Interviewer: The target is a DsrE family protein from Flavobacteriaceae, with this sequence: MNKTSINSFWITIILLSFLNTNQAQESGPVIMDYGKVWKLDQLEFKTNTNLNFKALFDVSYSPKNKQELNGSINTAARFLNMHAQDGVPVSQLKVALVIHGNASDDLLISKAYKAKHGVDNPNEKLIKDLIDAGVKIVFCGQTFVSKGFSKADLIKGVQLSLSAMTALVQFQEEDYKKVF

The starting minibinder is: QKTPEDIVDDLKQIIMDELMDIARAAGVSAENSDFVQNAIARFLDSLSPEELVRLLRELEAAK

Folding the sequences together gives this model.
């Protein structure tokens, strides 16, 4: 090997190392299997790590492909993970989802979801992981009744409210900020 | 049987399905689909039921 070939080899290895450092999305540390986010460095608008981040998600859309994860529910996991990764203590992160519309089916145990859609619920583990992390998942009671749901078919830990409007008002009175 | 809220949610669902199909055909990556879904949902939440019906008619006419 000559000097030119050796130098080109090491320059290539260094450049490949840099290509891998800034493009990886990471899940965790709050929701380990979902909520992948890009790691960002050198932000000018710095995250206030002393702030209580209380986020409220109003979710009515579910993808027409019934094997597809609901991106709006996954965004709750992304919110938790990205703030924890940027140094906000997990105790300062509070998240609530208010579910209505066709997103109602995403709250079904896989047995009930499969009876309706022919496949296991792709959101079931995500929903369980969110609930286990302390996320409040509230299902509009009006939608529950009008669409003929049974409590036995809901993922354990899903709560019923009088309505989506009721839950949205009550969370906002508790200083949750409606995002997206 | 359906409430007025259910009807609006169904209308948004149809429109969202169409707009997500268009976005994916235009090359929106899987990594950005959550952001695009949420952005469109926020936009549709700003529309009246009449505006939603008009938007659906325009999307159907463009097929």
């Amino acid at each position: 090997m000559n000097k030119t070939s050796i130098n080109s080899f090491w320059i290539t290895i260094i450049l490949l190392s840099f290509l891998n450092t800034n493009q990886a999305q990471e899940s965790g540390p709050v929701i380990m299997d979902y909520g992948k986010v890009w790691k960002l460095d050198q932000l000018e608008f710095k995250t206030n790590t002393n702030l209580n981040f209380k986020a409220l998600f109003d979710v009515s859309y579910s993808p027409k492909n019934k094997q597809e994860l609901n991106g709006s529910i996954n965004t709750a996991a992304r919110f938790l993970n990205m703030h924890a990764q940027d140094g906000v203590p997990v105790s300062q992160l509070k998240v609530a989802l208010v579910i209505h519309g066709n997103a109602s089916d995403d709250l079904l145990i896989s047995k009930a979801y499969k009876a309706k859609h022919g496949v296991d619920n792709p959101n079931e583990k995500l929903i369980k992981d969110l609930i286990d992390a302390g996320v409040k998942i509230v299902f509009c009671g009006q939608t529950f009744v009008s669409k003929g749901f049974s409590k036995a078919d809901l993922i354990k830990g899903v709560q019923l409210s009088l309505s989506a409007m009721t839950a949205l008002v009550q969370f906002q009175e508790e200083d949750y900020k409606k995002v997206f | 049987q359906k409430t007025p809220e259910d009807i609006v949610d169904d209308l948004k669902q149809i429109i969202m399905d169409e707009l997500m199909d268009i976005a994916r055909a235009a090359g929106v990556s899987a990594e950005n689909s959550d952001f695009v879904q949420n952005a469109i949902a926020r936009f549709l939440d700003s529309l009246s039921p009449e505006e939603l019906v008009r938007l659906l008619r325009e999307l159907e006419a463009a097929k």

Designer: All the structures here, and every verdict on whether binding rises, falls or holds, are computed rather than measured.

Interviewer: The first candidate is E31R, in the binder's second helix, where the glutamate rests against target Q25. Does it strengthen the binder's hold?

Designer: No, predicted binding stays roughly where it was. The arginine hydrogen-bonds to the backbone of target T21 and lies against W38. The binder also repositions, picking up contacts with target W10 and S17. Apparently these add up to an even trade, so the starting design remains the parent.

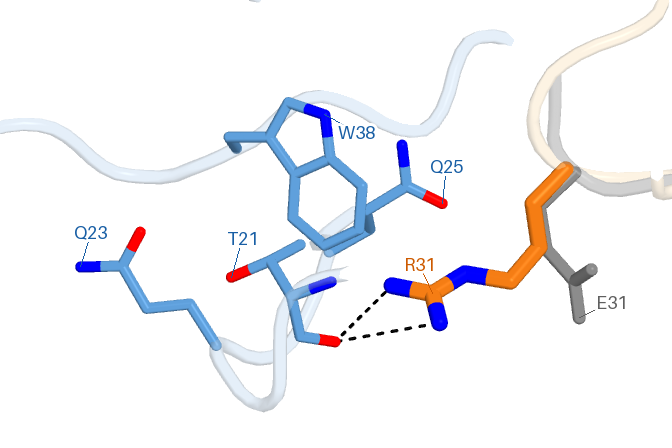
E31R near target T21, Q25 and W38, with the old binder overlaid on the new pose, the old side chain gray, the new one orange and target residues blue. In every panel, a dashed line is a polar contact in that particular model; the description keeps to bonds found in a majority of the models.

Interviewer: In the first helix, binder D21 forms a salt bridge with target K64. What is predicted for D21S?

Designer: Unchanged. Serine loses the bridge, while the binder shifts and its Q13 gains a hydrogen bond to target N102. That may compensate, or the bridge may be worth little. The parent stays.

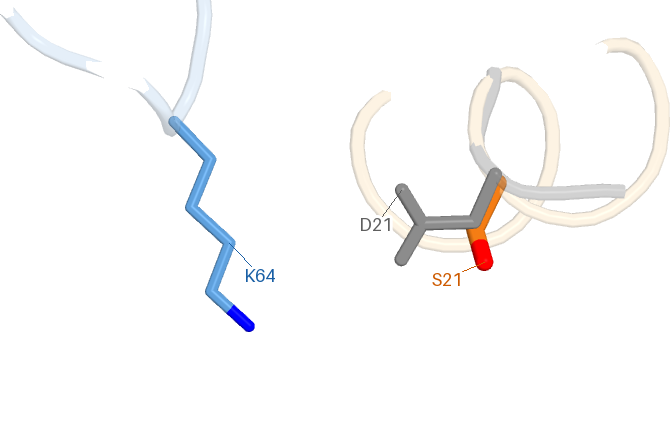
D21S with target K64.

Interviewer: Binder M16, in the same helix, leans on target Y61. Does M16F weaken the interaction?

Designer: No, the modelled interaction tightens, and this becomes the parent. Phenylalanine still meets Y61, and its rigid ring probably suits the tyrosine better than a flexible methionine does. The binder also resettles: its D9 backbone and D10 hydrogen-bond to target N102, and K12 replaces Q13 against Y61. D9 gives up its hydrogen bonds to target H100 and G101. The benefit may come partly from that rearrangement.

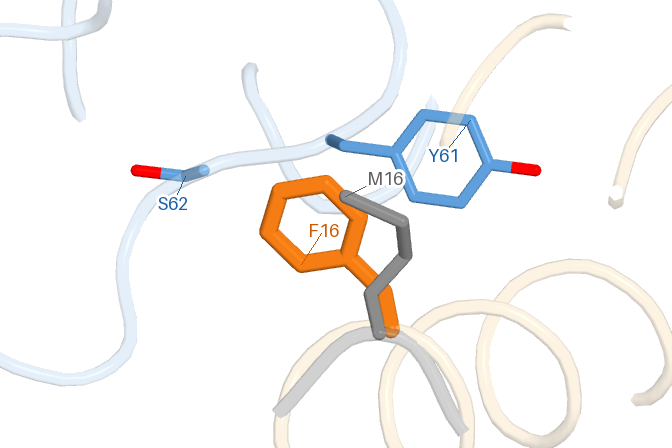
M16F beside target Y61 and S62, with the old binder overlaid on the new pose.

Interviewer: Binder L55, in the third helix, touches target I6. After L55M, is binding more or less avid?

Designer: Apparently neither; predicted binding looks unchanged. Methionine keeps no lasting hold on the target, which suggests the I6 contact matters little. We keep leucine.

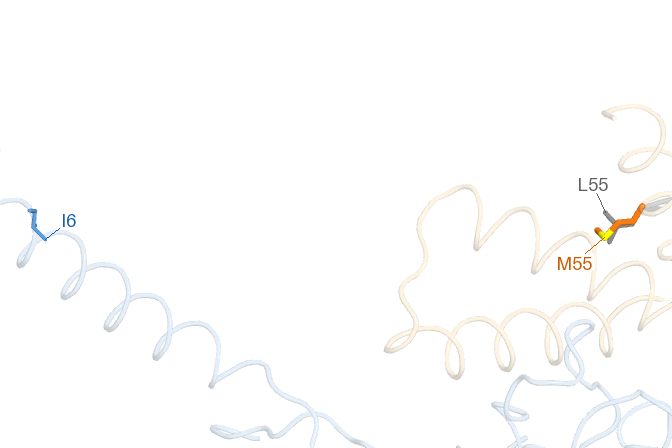
L55M with target I6.

Interviewer: Binder I22, in the first helix, sits against target W10. Does I22V strengthen binding?

Designer: No, it is expected to stay about level. The shorter valine loses touch with W10, so this hydrophobic contact also seems dispensable. The replacement is set aside.

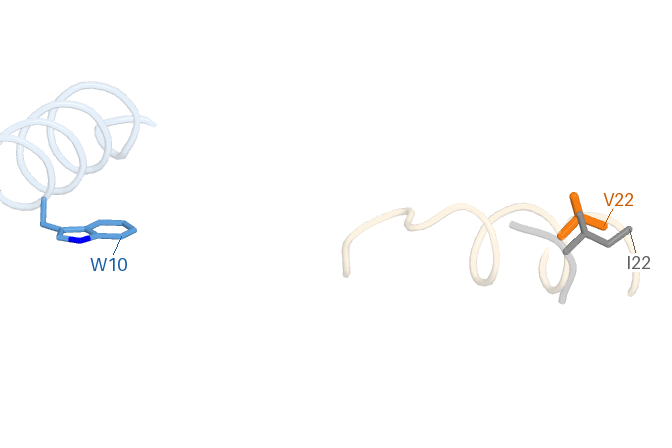
I22V with target W10.

Interviewer: Binder N32, in the second helix, hydrogen-bonds to target N20. What is the forecast for N32L?

Designer: Neutral. Leucine cannot make that bond and only grazes target L16, L19 and W38. Probably little is lost or buried, and the parent stands.

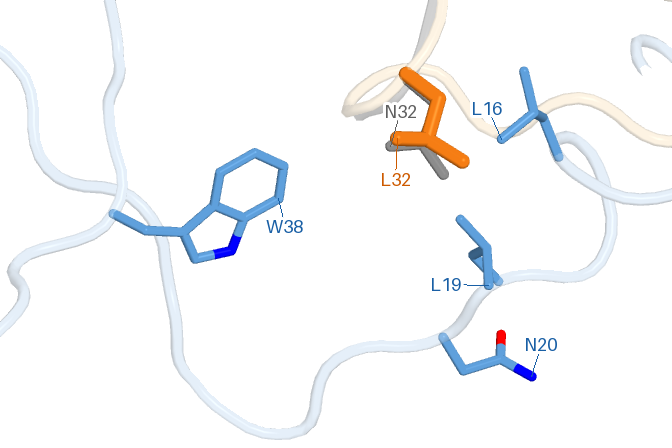
N32L among target L16, L19, N20 and W38.

Interviewer: Binder R24, in the first helix, forms a salt bridge with target E68. Does R24K weaken the interaction?

Designer: No, it is predicted to tighten, giving a new parent. Lysine keeps the bridge, while binder L19 loses contact with target W10. The smaller charged group may fit better beside E68, but the contacts don't really explain the gain.

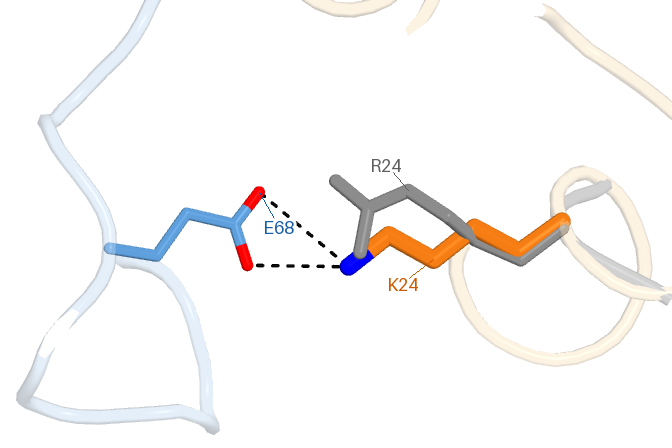
R24K with target E68.

Interviewer: Binder Q13 hydrogen-bonds to the backbone of target S62 and nestles against N102. Is binding more or less avid after Q13L?

Designer: Far less avid, the model suggests, so glutamine stays. Leucine still touches N102 but has no polar group to offer S62. Nearby, binder D6 loses its bond to target S146, and D9 loses its contacts with G101 and N102. I infer that the glutamine anchors this end of the first helix.

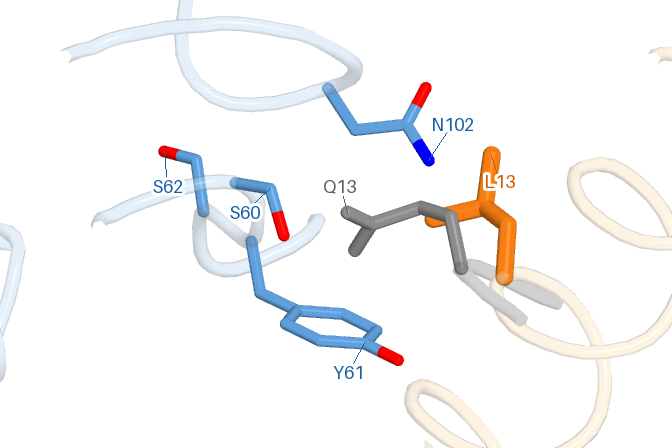
Q13L among target S60, Y61, S62 and N102.

Interviewer: Binder V8, earlier in that helix, has no regular contact with the target. Does V8I strengthen the hold?

Designer: No, computed binding hardly moves. Isoleucine doesn't engage the target either, so its extra carbon presumably has nothing to add. The parent is unchanged.

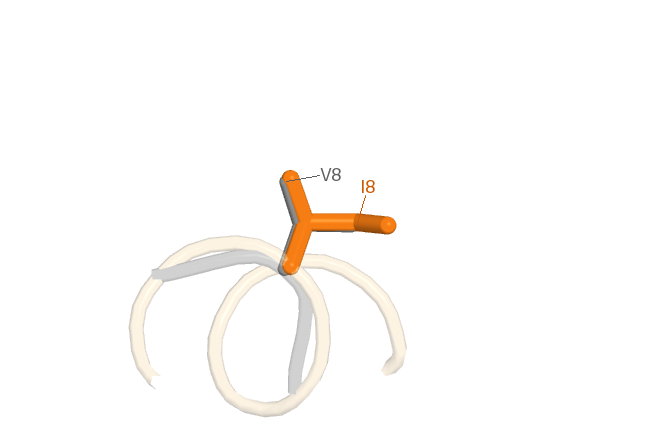
V8I, with no target residue close enough to be drawn.

Interviewer: Next is N38L+L55W. Binder N38, in the second helix, hydrogen-bonds to target S72 and T75 and touches F180, while L55 is now clear of the target. What is the prediction, in brief?

Designer: A steep decline, and both are dropped. L38 lies against the same residues but cannot hydrogen-bond to their hydroxyls, and W55 finds no partner. Covering polar groups without satisfying them is the likely cost, though the bulky tryptophan could also disturb the binder's fold.

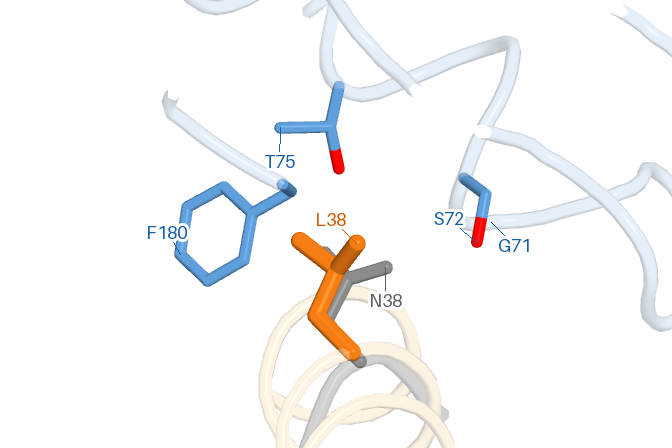
N38L among target G71, S72, T75 and F180.

Interviewer: Neither A30 nor F35, in the binder's second helix, consistently touches the target. Does A30E+F35D weaken the interaction?

Designer: No, the predicted interaction tightens, and the pair joins the parent. D35 forms a salt bridge with target R78, while E30 makes no lasting contact. Giving that arginine an acidic partner is the plausible reason, but neither replacement is tested alone.

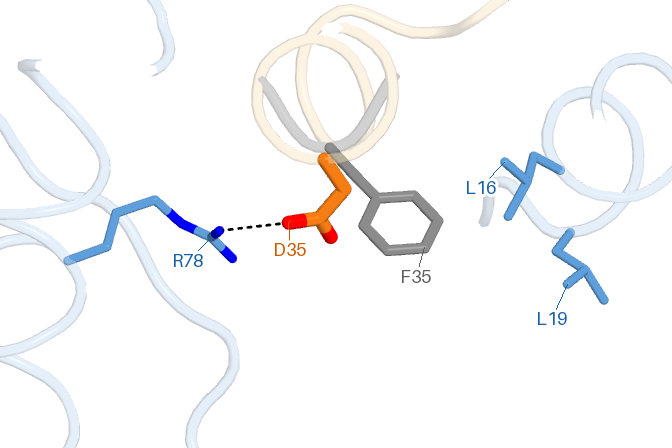
F35D near target L16, L19 and R78.

Interviewer: Now F16N+L47I. Binder F16 rests on target Y61, and L47, in a loop, stays off the interface. More avid or less?

Designer: Much less, by prediction, so the parent stands. N16 still touches Y61, and I47 remains out of contact. Binder Q37 loses its hold on target N70 and G71, although the E31 backbone gains a bond to target Q25. A small polar side chain probably supports Y61 poorly, but the loop replacement may share the blame.

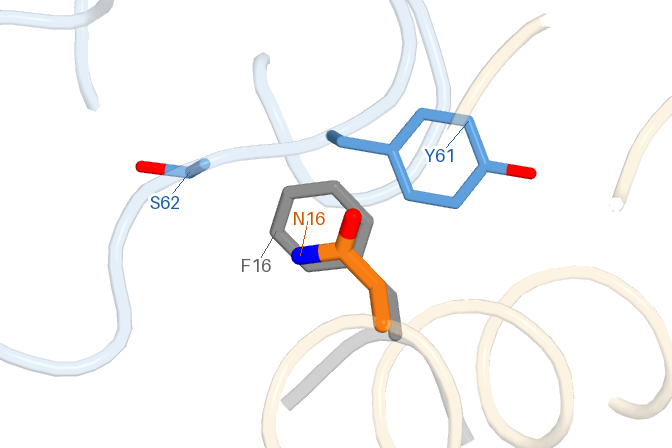
F16N beside target Y61 and S62.

Interviewer: Binder D35 pairs with target R78. Does lengthening it through D35E strengthen binding?

Designer: No, modelled binding is about the same. Glutamate keeps the salt bridge, suggesting that either acid can reach the arginine. Aspartate is retained.

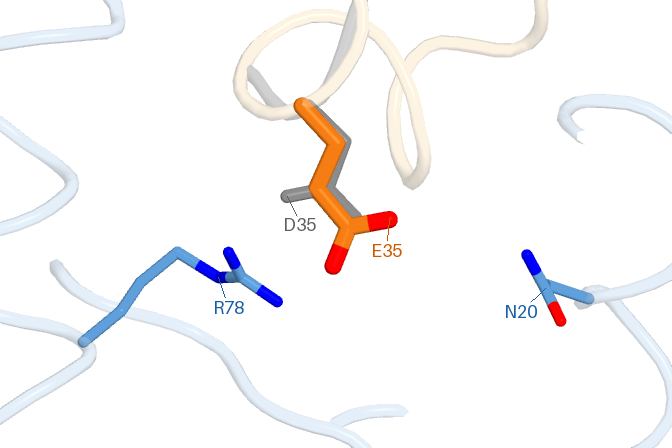
D35E with target N20 and R78.

Interviewer: Binder F43, later in the second helix, has no stable target partner. A verdict on the predicted effect of F43Y?

Designer: None. Tyrosine finds no partner either, which probably explains it. The binder's E31 backbone gains a hydrogen bond to target Q25 without evident benefit, and we keep the parent.

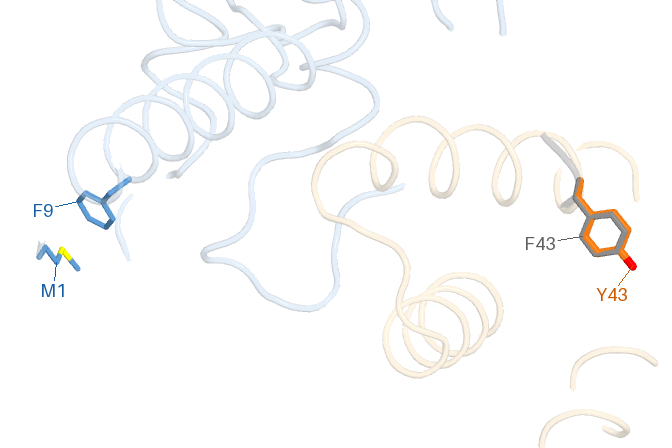
F43Y near target M1 and F9.

Interviewer: Binder Q37 hydrogen-bonds to target N70, S72 and the backbone of G71, which it also lies against. Does Q37F weaken the interaction?

Designer: No, the computed interaction is essentially unaffected. The ring gives up those bonds but spreads across target Y61, S62, P63, N70, G71 and S72, while binder D34 settles against target N74. Broad packing seems to make up for the lost polar contacts. With no gain, glutamine stays.

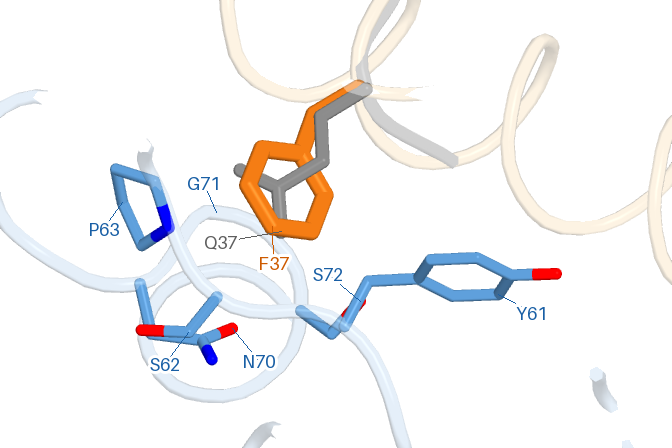
Q37F among target Y61, S62, P63, N70, G71 and S72.

Interviewer: In this parent, neither binder I22 nor F43 steadily engages the target. Is I22M+F43Y more or less avid?

Designer: Neither, it seems, as predicted binding looks unchanged. M22 meets target I6 and W10, Y43 touches target K3 and hydrogen-bonds to its backbone, and binder L59 reaches I6. Contacts near the target's N-terminus again appear to count for little, perhaps because that stretch is mobile. Neither replacement is kept.

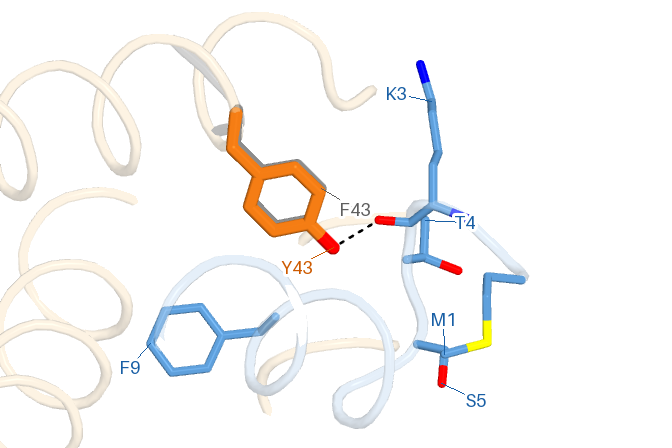
F43Y, from the I22M+F43Y candidate, near target M1, K3, T4, S5 and F9.

Interviewer: Binder D9 sits against target G101, and its backbone hydrogen-bonds to N102. Does D9L strengthen the hold?

Designer: No, expected binding stays about where it was, and so does the parent. The binder shifts and the G101 contact goes, but the N102 bond survives. Because that bond uses the binder's backbone, the side chain probably matters little.

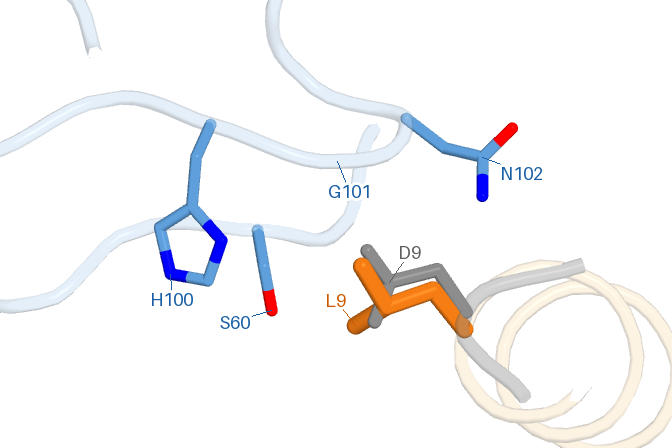
D9L near target S60, H100, G101 and N102.

Interviewer: Consider D34Y+Q37Y. Binder D34 touches target G71 and hydrogen-bonds to N74, while Q37 bonds to N70, G71 and S72. Briefly, what is predicted?

Designer: A large decline, so both are discarded. Y34 touches G71 and N74 but loses the hydrogen bond. Y37 trades glutamine's bonds for one to the backbone of target Y61 and lies against P63, N70 and G71. Since phenylalanine is tolerated at 37, a ring there is unlikely to be the whole problem. Position 34, the added hydroxyl at 37 or crowding between the tyrosines could be responsible.

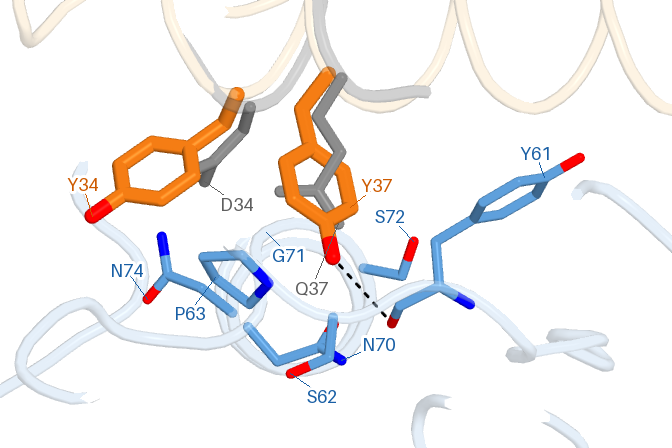
D34Y+Q37Y among target Y61, P63, N70, G71, S72 and N74.

Interviewer: Which design comes out best overall?

Designer: The one carrying M16F+R24K+A30E+F35D. It is predicted to bind far better than the start, with a confidently modelled interface. Its sequence is: QKTPEDIVDDLKQIIFDELMDIAKAAGVSEENSDDVQNAIARFLDSLSPEELVRLLRELEAAK

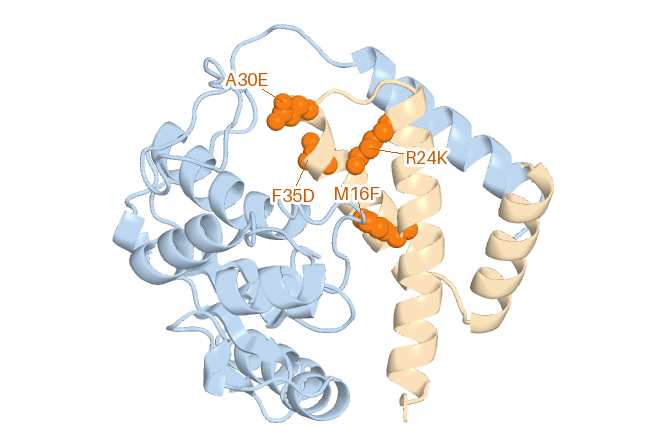
The whole final complex, with the target pale blue, the binder pale orange and the side chains that differ from the start as orange spheres.

Interviewer: What does this target want from a binder?

Designer: The predictions favor a binder whose first two helices surround target Y61 with packing and meet the nearby polar groups with hydrogen bonds. Phenylalanine suits binder position 16, with K12, A41, L44 and D45 also against that tyrosine. Position 13 favors glutamine, bonding to the backbone of target S62. Asparagine at 38, facing target S72 and T75, and aspartate at 34, facing N74, look worth preserving, though that evidence comes from paired replacements. Position 37 accepts either glutamine's hydrogen bonds or phenylalanine's packing.

For charge, the predictions favor lysine over arginine at binder position 24, opposite target E68, and either acid at 35, opposite R78. Binder positions 8, 9, 21, 22, 31, 32 and 43 tolerate the replacements tried, and extra contacts near the target's N-terminus bring no predicted gain. Avoid leucine at 13, and be wary of leucine at 38, a small polar residue at 16, or tyrosines at both 34 and 37.